User: Here are a DUF1284 domain-containing protein from Rhodobacterales and a minibinder designed against it.

Target: MTVRLRPHHVLCSLGFEGKGYDSAFIANMANIVFGQLMAPGGEKAQVHITLEADSFCAPCPHRIGLGCASQHDIARLDAAHAQALNLRAGDTLSWGECVERVRARITPDDLDDICVGCQWLPLGMCKTAVAGLLAQT

Starting binder: SFPERAMARVRQRLSREEMLAILAEIREWLRQNGFSGEELDEIFDEGKTAQEHMAVILRGVDRQPGKADELFIIFAAVRKLQLSLLRQ

This is the structural model for those sequences.
Amino acid sequence: MTVRLRPHHVLCSLGFEGKGYDSAFIANMANIVFGQLMAPGGEKAQVHITLEADSFCAPCPHRIGLGCASQHDIARLDAAHAQALNLRAGDTLSWGECVERVRARITPDDLDDICVGCQWLPLGMCKTAVAGLLAQT
Amino acid sequence: SFPERAMARVRQRLSREEMLAILAEIREWLRQNGFSGEELDEIFDEGKTAQEHMAVILRGVDRQPGKADELFIIFAAVRKLQLSLLRQ
């Protein structure tokens, strides 16, 4: 089953600790993250990169992101993440390749530039996830 | 809160014994917060899917909507620990 992800949701998936805007959003994201991406064999899951409402946003057409920013702030986050991970709208790649790109290209300190304005950045969830990937080498 | 502290421990590099200890603490916290023995058996059954665990968690949210945030953190902590134990 192909998962549709906005570029910034790649890192959000790695850093997901059960926090989000409301119960419906959290439950949907948790099922995708823990039911597909992080589950055994999840590295083979196919990811389609989009700049539109993705698998996490599908429950509400008026909410196209995590709500940490306005629509233009979401577009800025997507552009920064896409550049950092060399992703383009329309790309299809495995989740394992998404994770490898994070490991190969991103340090925890890079997130201060990539995630400017994200309300969850100060909580450290994504920085901890990136640090954990780097430690696995 | 307990869920936040548990997740903070889950972020660390943990031995198998430490992971099992955290899971036992989470199981007791859930029992104290209204989860039945049958619900706990399902949440801690590693053979169940994430969707099956979430269904039990959502029943708890329905009983105590004010604890929703804590219960979702607990769900994520349990899934992270169970996945880590599988890798060993």
């Amino acid at each position: 089953m192909t998962v549709r992800l906005r570029p910034h949701h790649v890192l959000c998936s790695l850093g997901f600790e059960g926090k989000g805007y409301d119960s419906a959003f959290i439950a949907n994201m948790a099922n995708i993250v823990f039911g597909q991406l992080m589950a055994p064999g999840g590295e083979k899951a196919q990811v389609h990169i989009t700049l539109e409402a993705d698998s996490f946003c599908a429950p509400c057409p008026h909410r196209i992101g995590l709500g940490c920013a306005s629509q233009h702030d979401i577009a800025r986050l997507d552009a920064a993440h896409a550049q950092a991970l060399n992703l383009r709208a329309g790309d299809t790649l495995s989740w394992g390749e998404c994770v490898e790109r994070v490991r190969a290209r991103i340090t925890p300190d890079d997130l201060d530039d990539i995630c400017v304005g994200c309300q969850w950045l100060p909580l450290g969830m994504c920085k901890t996830a990136v640090a954990g990937l780097l430690a696995q080498t | 809160s307990f869920p936040e502290r548990a997740m903070a421990r889950v972020r660390q590099r943990l031995s198998r014994e430490e992971m099992l200890a955290i899971l036992a603490e989470i199981r007791e916290w859930l029992r104290q917060n209204g989860f039945s023995g049958e619900e706990l058996d399902e949440i801690f059954d590693e053979g169940k899917t994430a969707q099956e665990h979430m269904a039990v968690i959502l029943r708890g949210v329905d009983r105590q909507p004010g604890k929703a945030d804590e219960l979702f953190i607990i769900f994520a902590a349990v899934r992270k620990l169970q996945l880590s134990l599988l890798r060993q």

How does the binder sit?

Reply: The structures and binding outcomes here are all computed from models of the complex, not measured. Binder helices 4 and 5 lie against a helical stretch of the target running from S23 to M38, with binder A50, F75, A76, R79 and K80 gathered around target F34. Binder helix 1 reaches the neighbouring target loop, where E17 and K19 offer charged partners.

User: The first round is R11→F, in binder helix 1. The arginine forms a salt bridge with target E17 and rests against target T128. Does the mutation undermine what the design already does well?

Reply: Yes, predicted binding falls sharply, and the model finds no reliable placement for the variant. Phenylalanine cannot pair with a carboxylate, so losing the salt bridge is the likely cause. The starting design remains the parent sequence, the one each round builds on and is compared with.

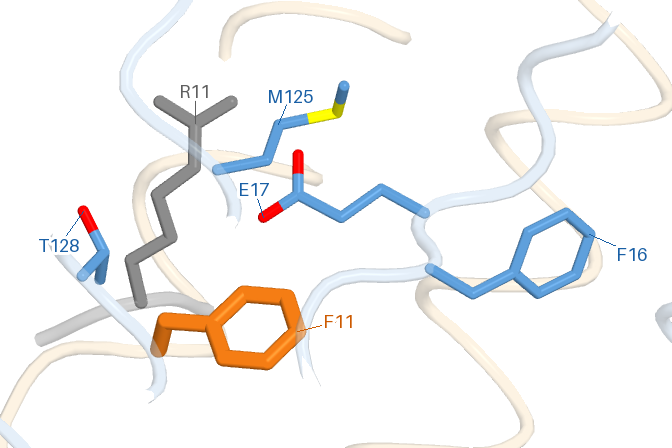
R11→F overlaid on the parent's pose near target E17 and T128, with the old side chain gray, the new one orange and target residues blue. Each close-up shows one of several predicted models, with close polar atoms joined by dashes; the text counts only contacts that most of the models share.

User: Binder M7 lies against target E17, and binder R79 against target F34. Characterise the effect of M7→F with R79→A.

Reply: Strongly unfavourable: modelled binding suffers. Both new residues keep those partners, but binder F75 loses target F34, and binder K80 loses target E17 and its hydrogen bond to the target F16 backbone. Either mutation could be unsettling these neighbours.

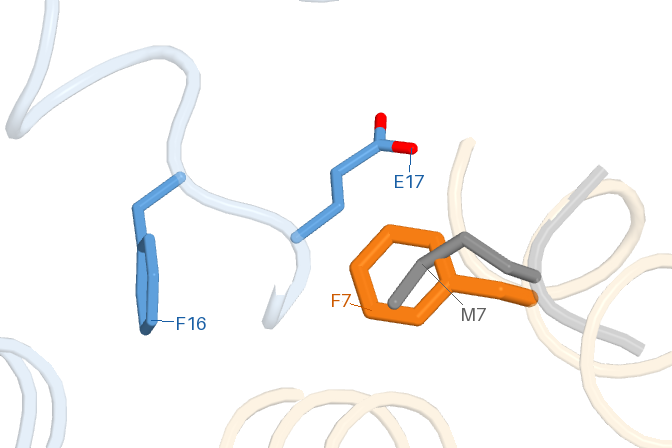
M7→F beside target F16 and E17.

User: Binder F72, in helix 5, nestles against target G18, S23 and I26. Does F72→Y leave affinity intact?

Reply: No, predicted affinity drops steeply. The tyrosine hydrogen-bonds to target S23 and still meets I26, but G18 contact goes, as does the salt bridge from binder E4 to target K19. Accommodating the hydroxyl may shift the ring, costing more than the new bond returns.

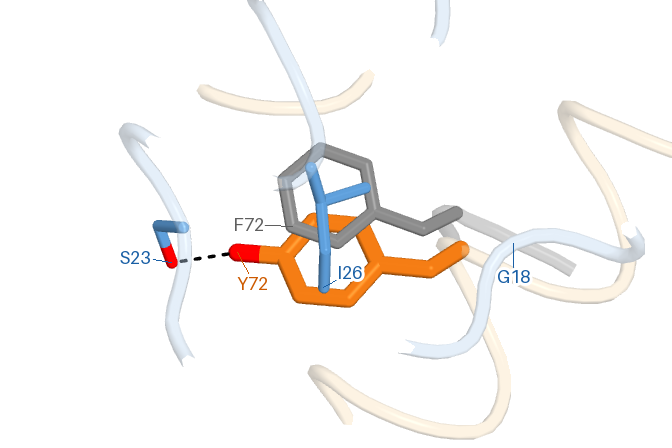
F72→Y among target G18, S23 and I26.

User: Take M7→L with K80→Q. Both original residues touch target E17, and K80 also contacts target F34 and hydrogen-bonds to the F16 backbone. Does this variant bind more tightly than the parent sequence?

Reply: No, it is expected to bind far less tightly, and its position on the target is uncertain. Glutamine lacks lysine's reach and charge, which could matter beside an acidic loop, though the leucine may also contribute.

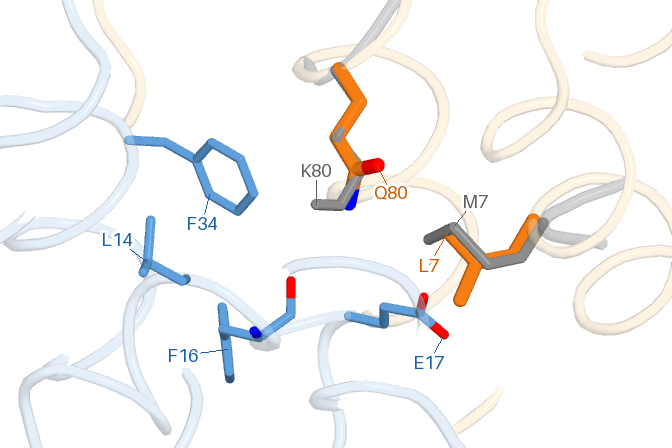
K80→Q and M7→L overlaid on the parent's pose, near target F16, E17 and F34.

User: Binder A8 in helix 1 and L71 in helix 5 make no lasting contact with the target. So if I introduce A8→R and L71→F, does binding go down?

Reply: No, it holds about steady in the prediction. Neither larger side chain engages the target, which probably explains the indifference. Neither is carried forward.

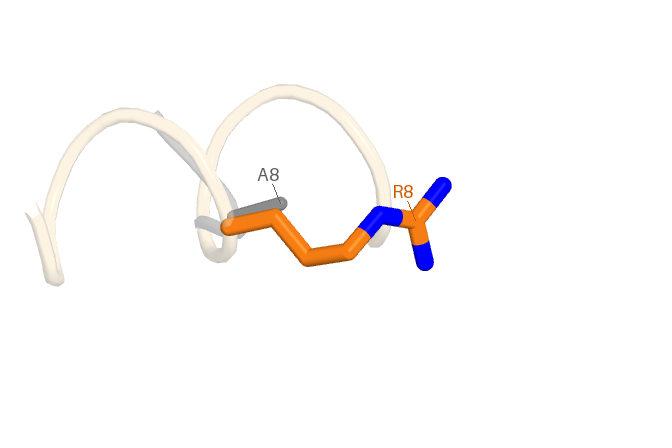
A8→R, with no target residue close enough to show.

User: Binder A50 sits against target F34, while binder L86 only grazes target P40. How does A50→I with L86→Y look?

Reply: Poor; predicted binding deteriorates. The isoleucine keeps target F34 and the tyrosine settles onto P40, but binder Q51 loses target N31 and the bridge from binder E4 to target K19 breaks. The added bulk at either site may nudge the binder out of position.

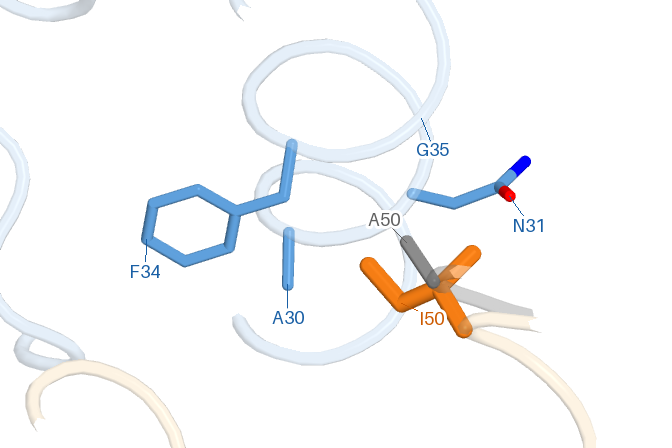
A50→I near target A30, N31, F34 and G35.

User: Binder Q51 in helix 4 touches target N31, and R79 in helix 5 lies on target F34. Does Q51→E with R79→M undermine the parent sequence?

Reply: No, it builds on it: predicted binding improves. Both positions keep their partners, although binder E4 loses its salt bridge to target K19. Methionine may suit the aromatic surface by offering a flexible chain without a charge to bury, but the glutamate could equally be responsible. Both mutations enter the parent sequence.

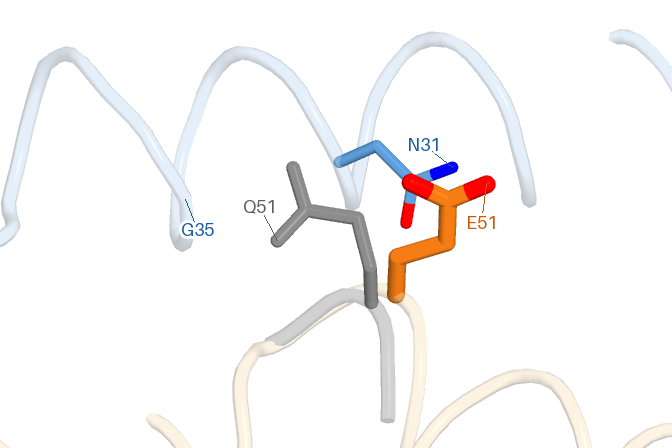
Q51→E beside target N31 and G35.

User: Binder M19, in helix 2, has no regular partner on the target. Characterise the effect of M19→A.

Reply: Neutral: computed binding is essentially unaltered. The alanine also stays clear of the target, so this side chain seems to matter little to the interface. The parent sequence keeps M19.

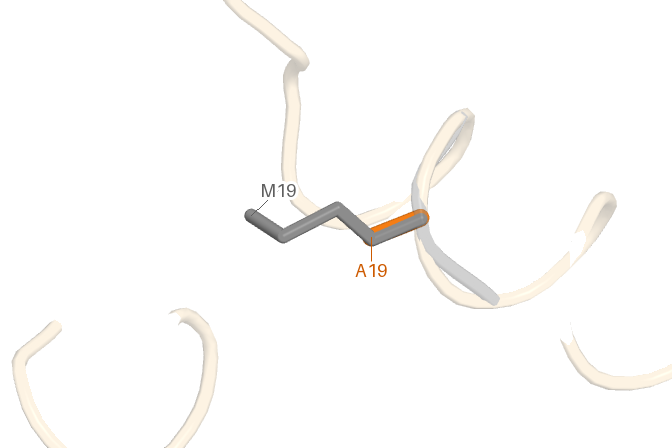
M19→A, with no target residue in range.

User: In binder helix 4, A50 contacts target F34 and M54 covers target A27. Does A50→R with M54→A leave affinity intact?

Reply: No, modelled affinity drops a long way. The arginine meets target G35 instead of F34, and the alanine no longer reaches A27. Binder L86 gains target P40, but binder F75 loses target F34 and binder K80 loses its backbone hydrogen bond. Crowding at 50, a gap at 54, or both could explain it.

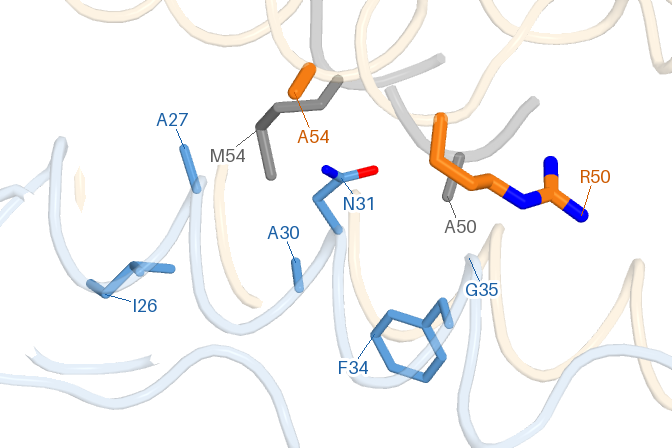
A50→R and M54→A facing target A27, F34 and G35.

User: In binder helix 5, A76 fits against target E17 and F34, and M79 also touches F34. With A76→Q and M79→V, does the variant bind more tightly?

Reply: No, much less tightly by prediction, with no dependable binding arrangement. Glutamine may be too large for alanine's space, while valine is shorter than methionine and less comfortable in a helix. Their effects cannot be separated here.

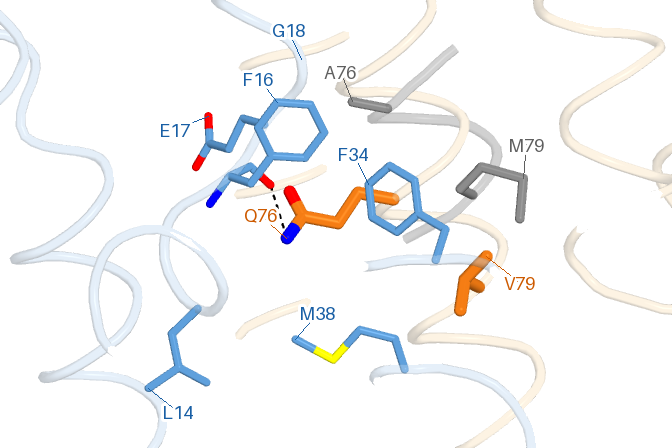
A76→Q and M79→V near target E17, F34 and M38.

User: Binder F72 rests on target S23 and I26, and binder I73 brushes target E17 and K19. If I introduce F72→L and I73→E, does binding go down?

Reply: Yes, it is predicted to drop. The leucine retains both partners, and the glutamate forms a salt bridge with target K19. Leucine may fill the site less well than a flat ring, or the new acid may sit uneasily near target E17.

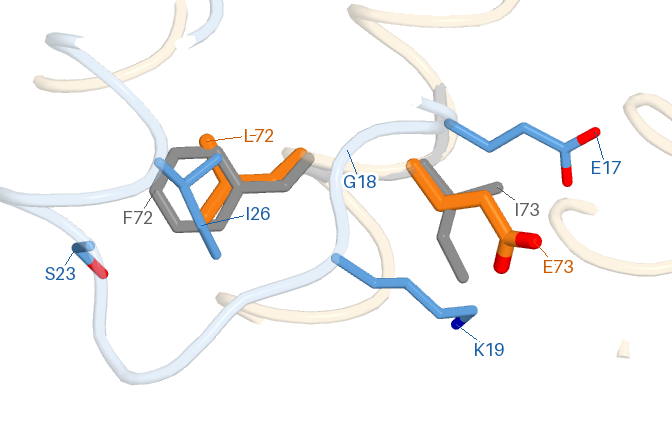
F72→L and I73→E near target E17, K19, S23 and I26.

User: Binder M79 lies on target F34, and binder L86 is just within reach of target P40. How does M79→F with L86→K look?

Reply: Very poor; modelled binding deteriorates badly. The phenylalanine touches target F34 and M38, while the lysine finds no stable partner. Binder K80 loses target F34, binder L83 loses target M38, and binder R87 loses a hydrogen bond to the M38 backbone. The rigid ring may displace its neighbours, though the lysine could share the blame.

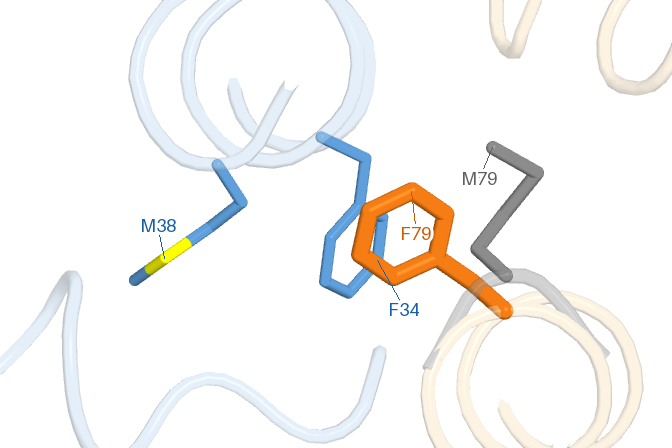
M79→F against target F34 and M38.

User: Binder V61 in helix 4 skims target S23, and F72 contacts target S23 and I26. Does V61→L with F72→L undermine the parent sequence?

Reply: Yes, severely, according to the prediction. The contacts stay much the same and do not explain it. Both variants with leucine at 72 fare worse, which hints that the ring matters, but neither tests that mutation alone.

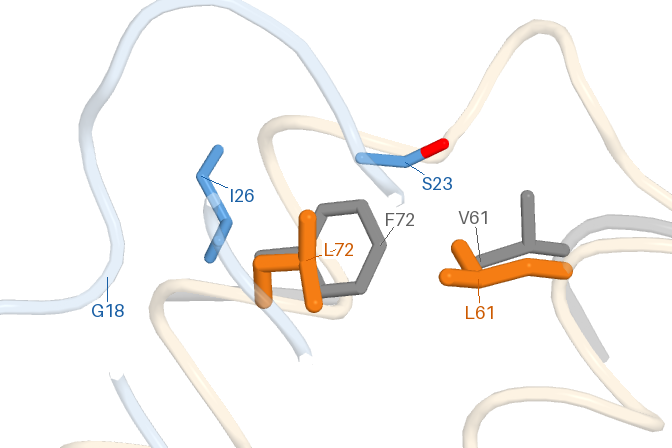
F72→L and V61→L near target G18, S23 and I26.

User: Binder G47 is in a loop, without sustained target contact. Characterise the effect of G47→S.

Reply: Neutral: expected binding barely changes. The serine stays off the target. The bridge from binder E4 to target K19 returns without evident benefit, suggesting that it counts for little. The parent sequence keeps its glycine.

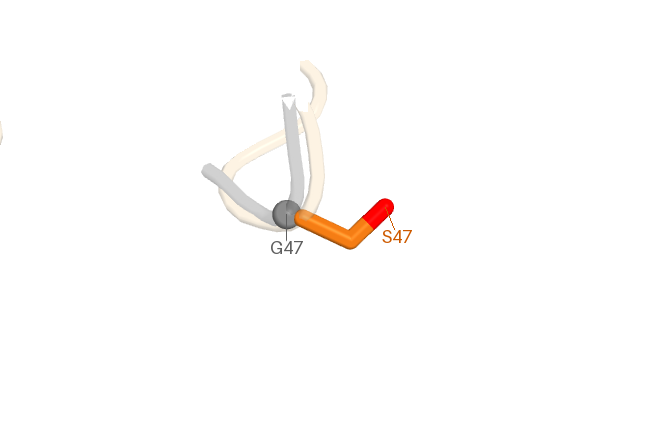
G47→S, with no target residue near enough to draw.

User: Binder A76 sits between target E17 and F34. Does A76→M alone leave affinity intact?

Reply: No, predicted affinity falls heavily. The methionine adds target F16 and G18 to those contacts, and binder M54 gains target N31. Yet binder F75 loses target F34, and binder K80 loses its hydrogen bond to the target F16 backbone. A long side chain probably wedges the surfaces apart, which would also fit the earlier result with glutamine.

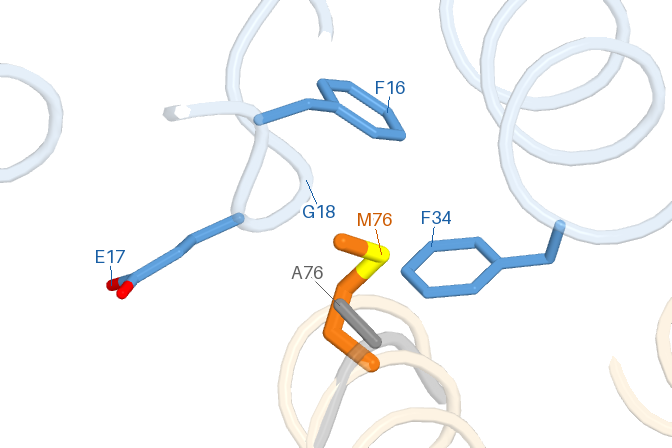
A76→M among target F16, E17, G18 and F34.

User: Binder H53, in helix 4, has no persistent target contact. Does the H53→K variant bind more tightly than the parent sequence?

Reply: Yes, it is predicted to bind more tightly. The lysine does not engage the target either, and binder F75 loses target F34, so the contacts offer no explanation. Lysine's greater liking for helices might help indirectly. H53→K joins the parent sequence.

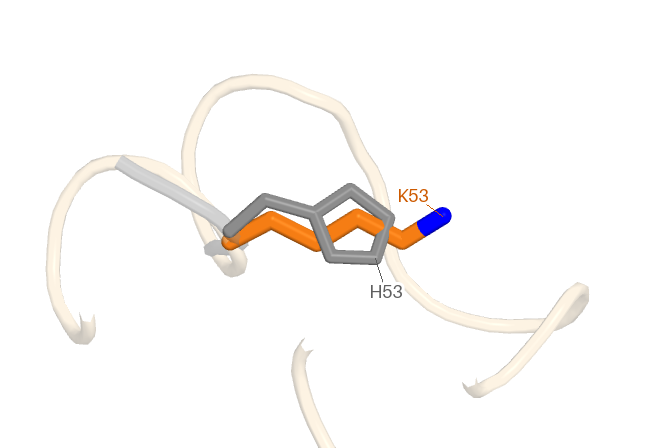
H53→K, with no target residue close by.

User: Binder E4, in helix 1, now only glances against target K19. If I introduce E4→D, does binding go down?

Reply: No, computed binding stays about level. The shorter aspartate loses touch with the target, and binder L58 slips off target A27. Both contacts appear dispensable here. The parent sequence retains E4.

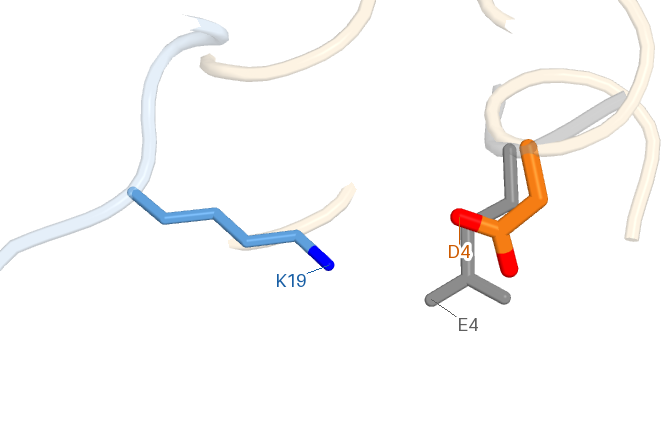
E4→D near target K19.

User: Binder L71, in helix 5, holds no steady contact with the target. How does L71→F look by itself?

Reply: Unremarkable, with predicted binding about unchanged. As when it was paired with A8→R, the ring stays off the target, which likely explains the result. It is not kept.

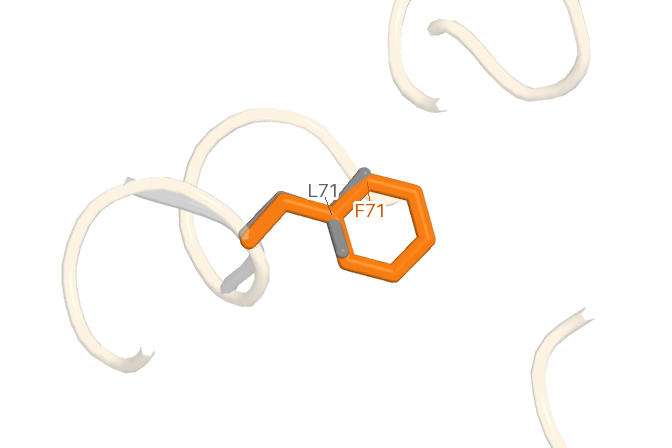
L71→F, with no target residue within range.

User: Which design comes out best overall?

Reply: The one carrying Q51→E, H53→K and R79→M. It is predicted to bind far better than the starting design, and its interface is modelled with confidence.

Final binder: SFPERAMARVRQRLSREEMLAILAEIREWLRQNGFSGEELDEIFDEGKTAEEKMAVILRGVDRQPGKADELFIIFAAVMKLQLSLLRQ

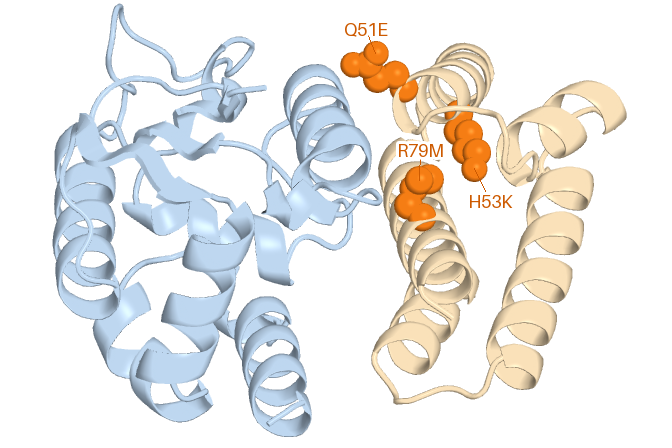
The final complex, with the target pale blue, the binder pale orange and side chains that differ from the start as orange spheres.

User: What does this target want from a binder?

Reply: The predictions favour close, largely nonpolar packing around target F34, supplied by binder A50, A76, M79 and L83. Small size looks important at 76, and possibly at 50. Flexible methionine at 79 and glutamate at 51, against target N31, are favoured as a pair. Along the same target helix, binder F72 covers S23 and I26, where a plain aromatic ring fares best, while binder M54 and L58 cover target A27 and binder F75 covers target A30.

At the target loop, the models favour positive side chains: binder R11 pairing with target E17, and binder K80 bonding to the target F16 backbone. Binder R87 adds a hydrogen bond to the target M38 backbone. Lysine is also preferred at binder position 53, for reasons the contacts leave open.

The predictions argue against replacing R11 with a nonpolar ring, adding a hydroxyl at 72 or enlarging A76. Salt bridges to target K19 show no clear benefit, and extra contacts tend not to pay when they disturb the fit around target F34 and the F16 backbone.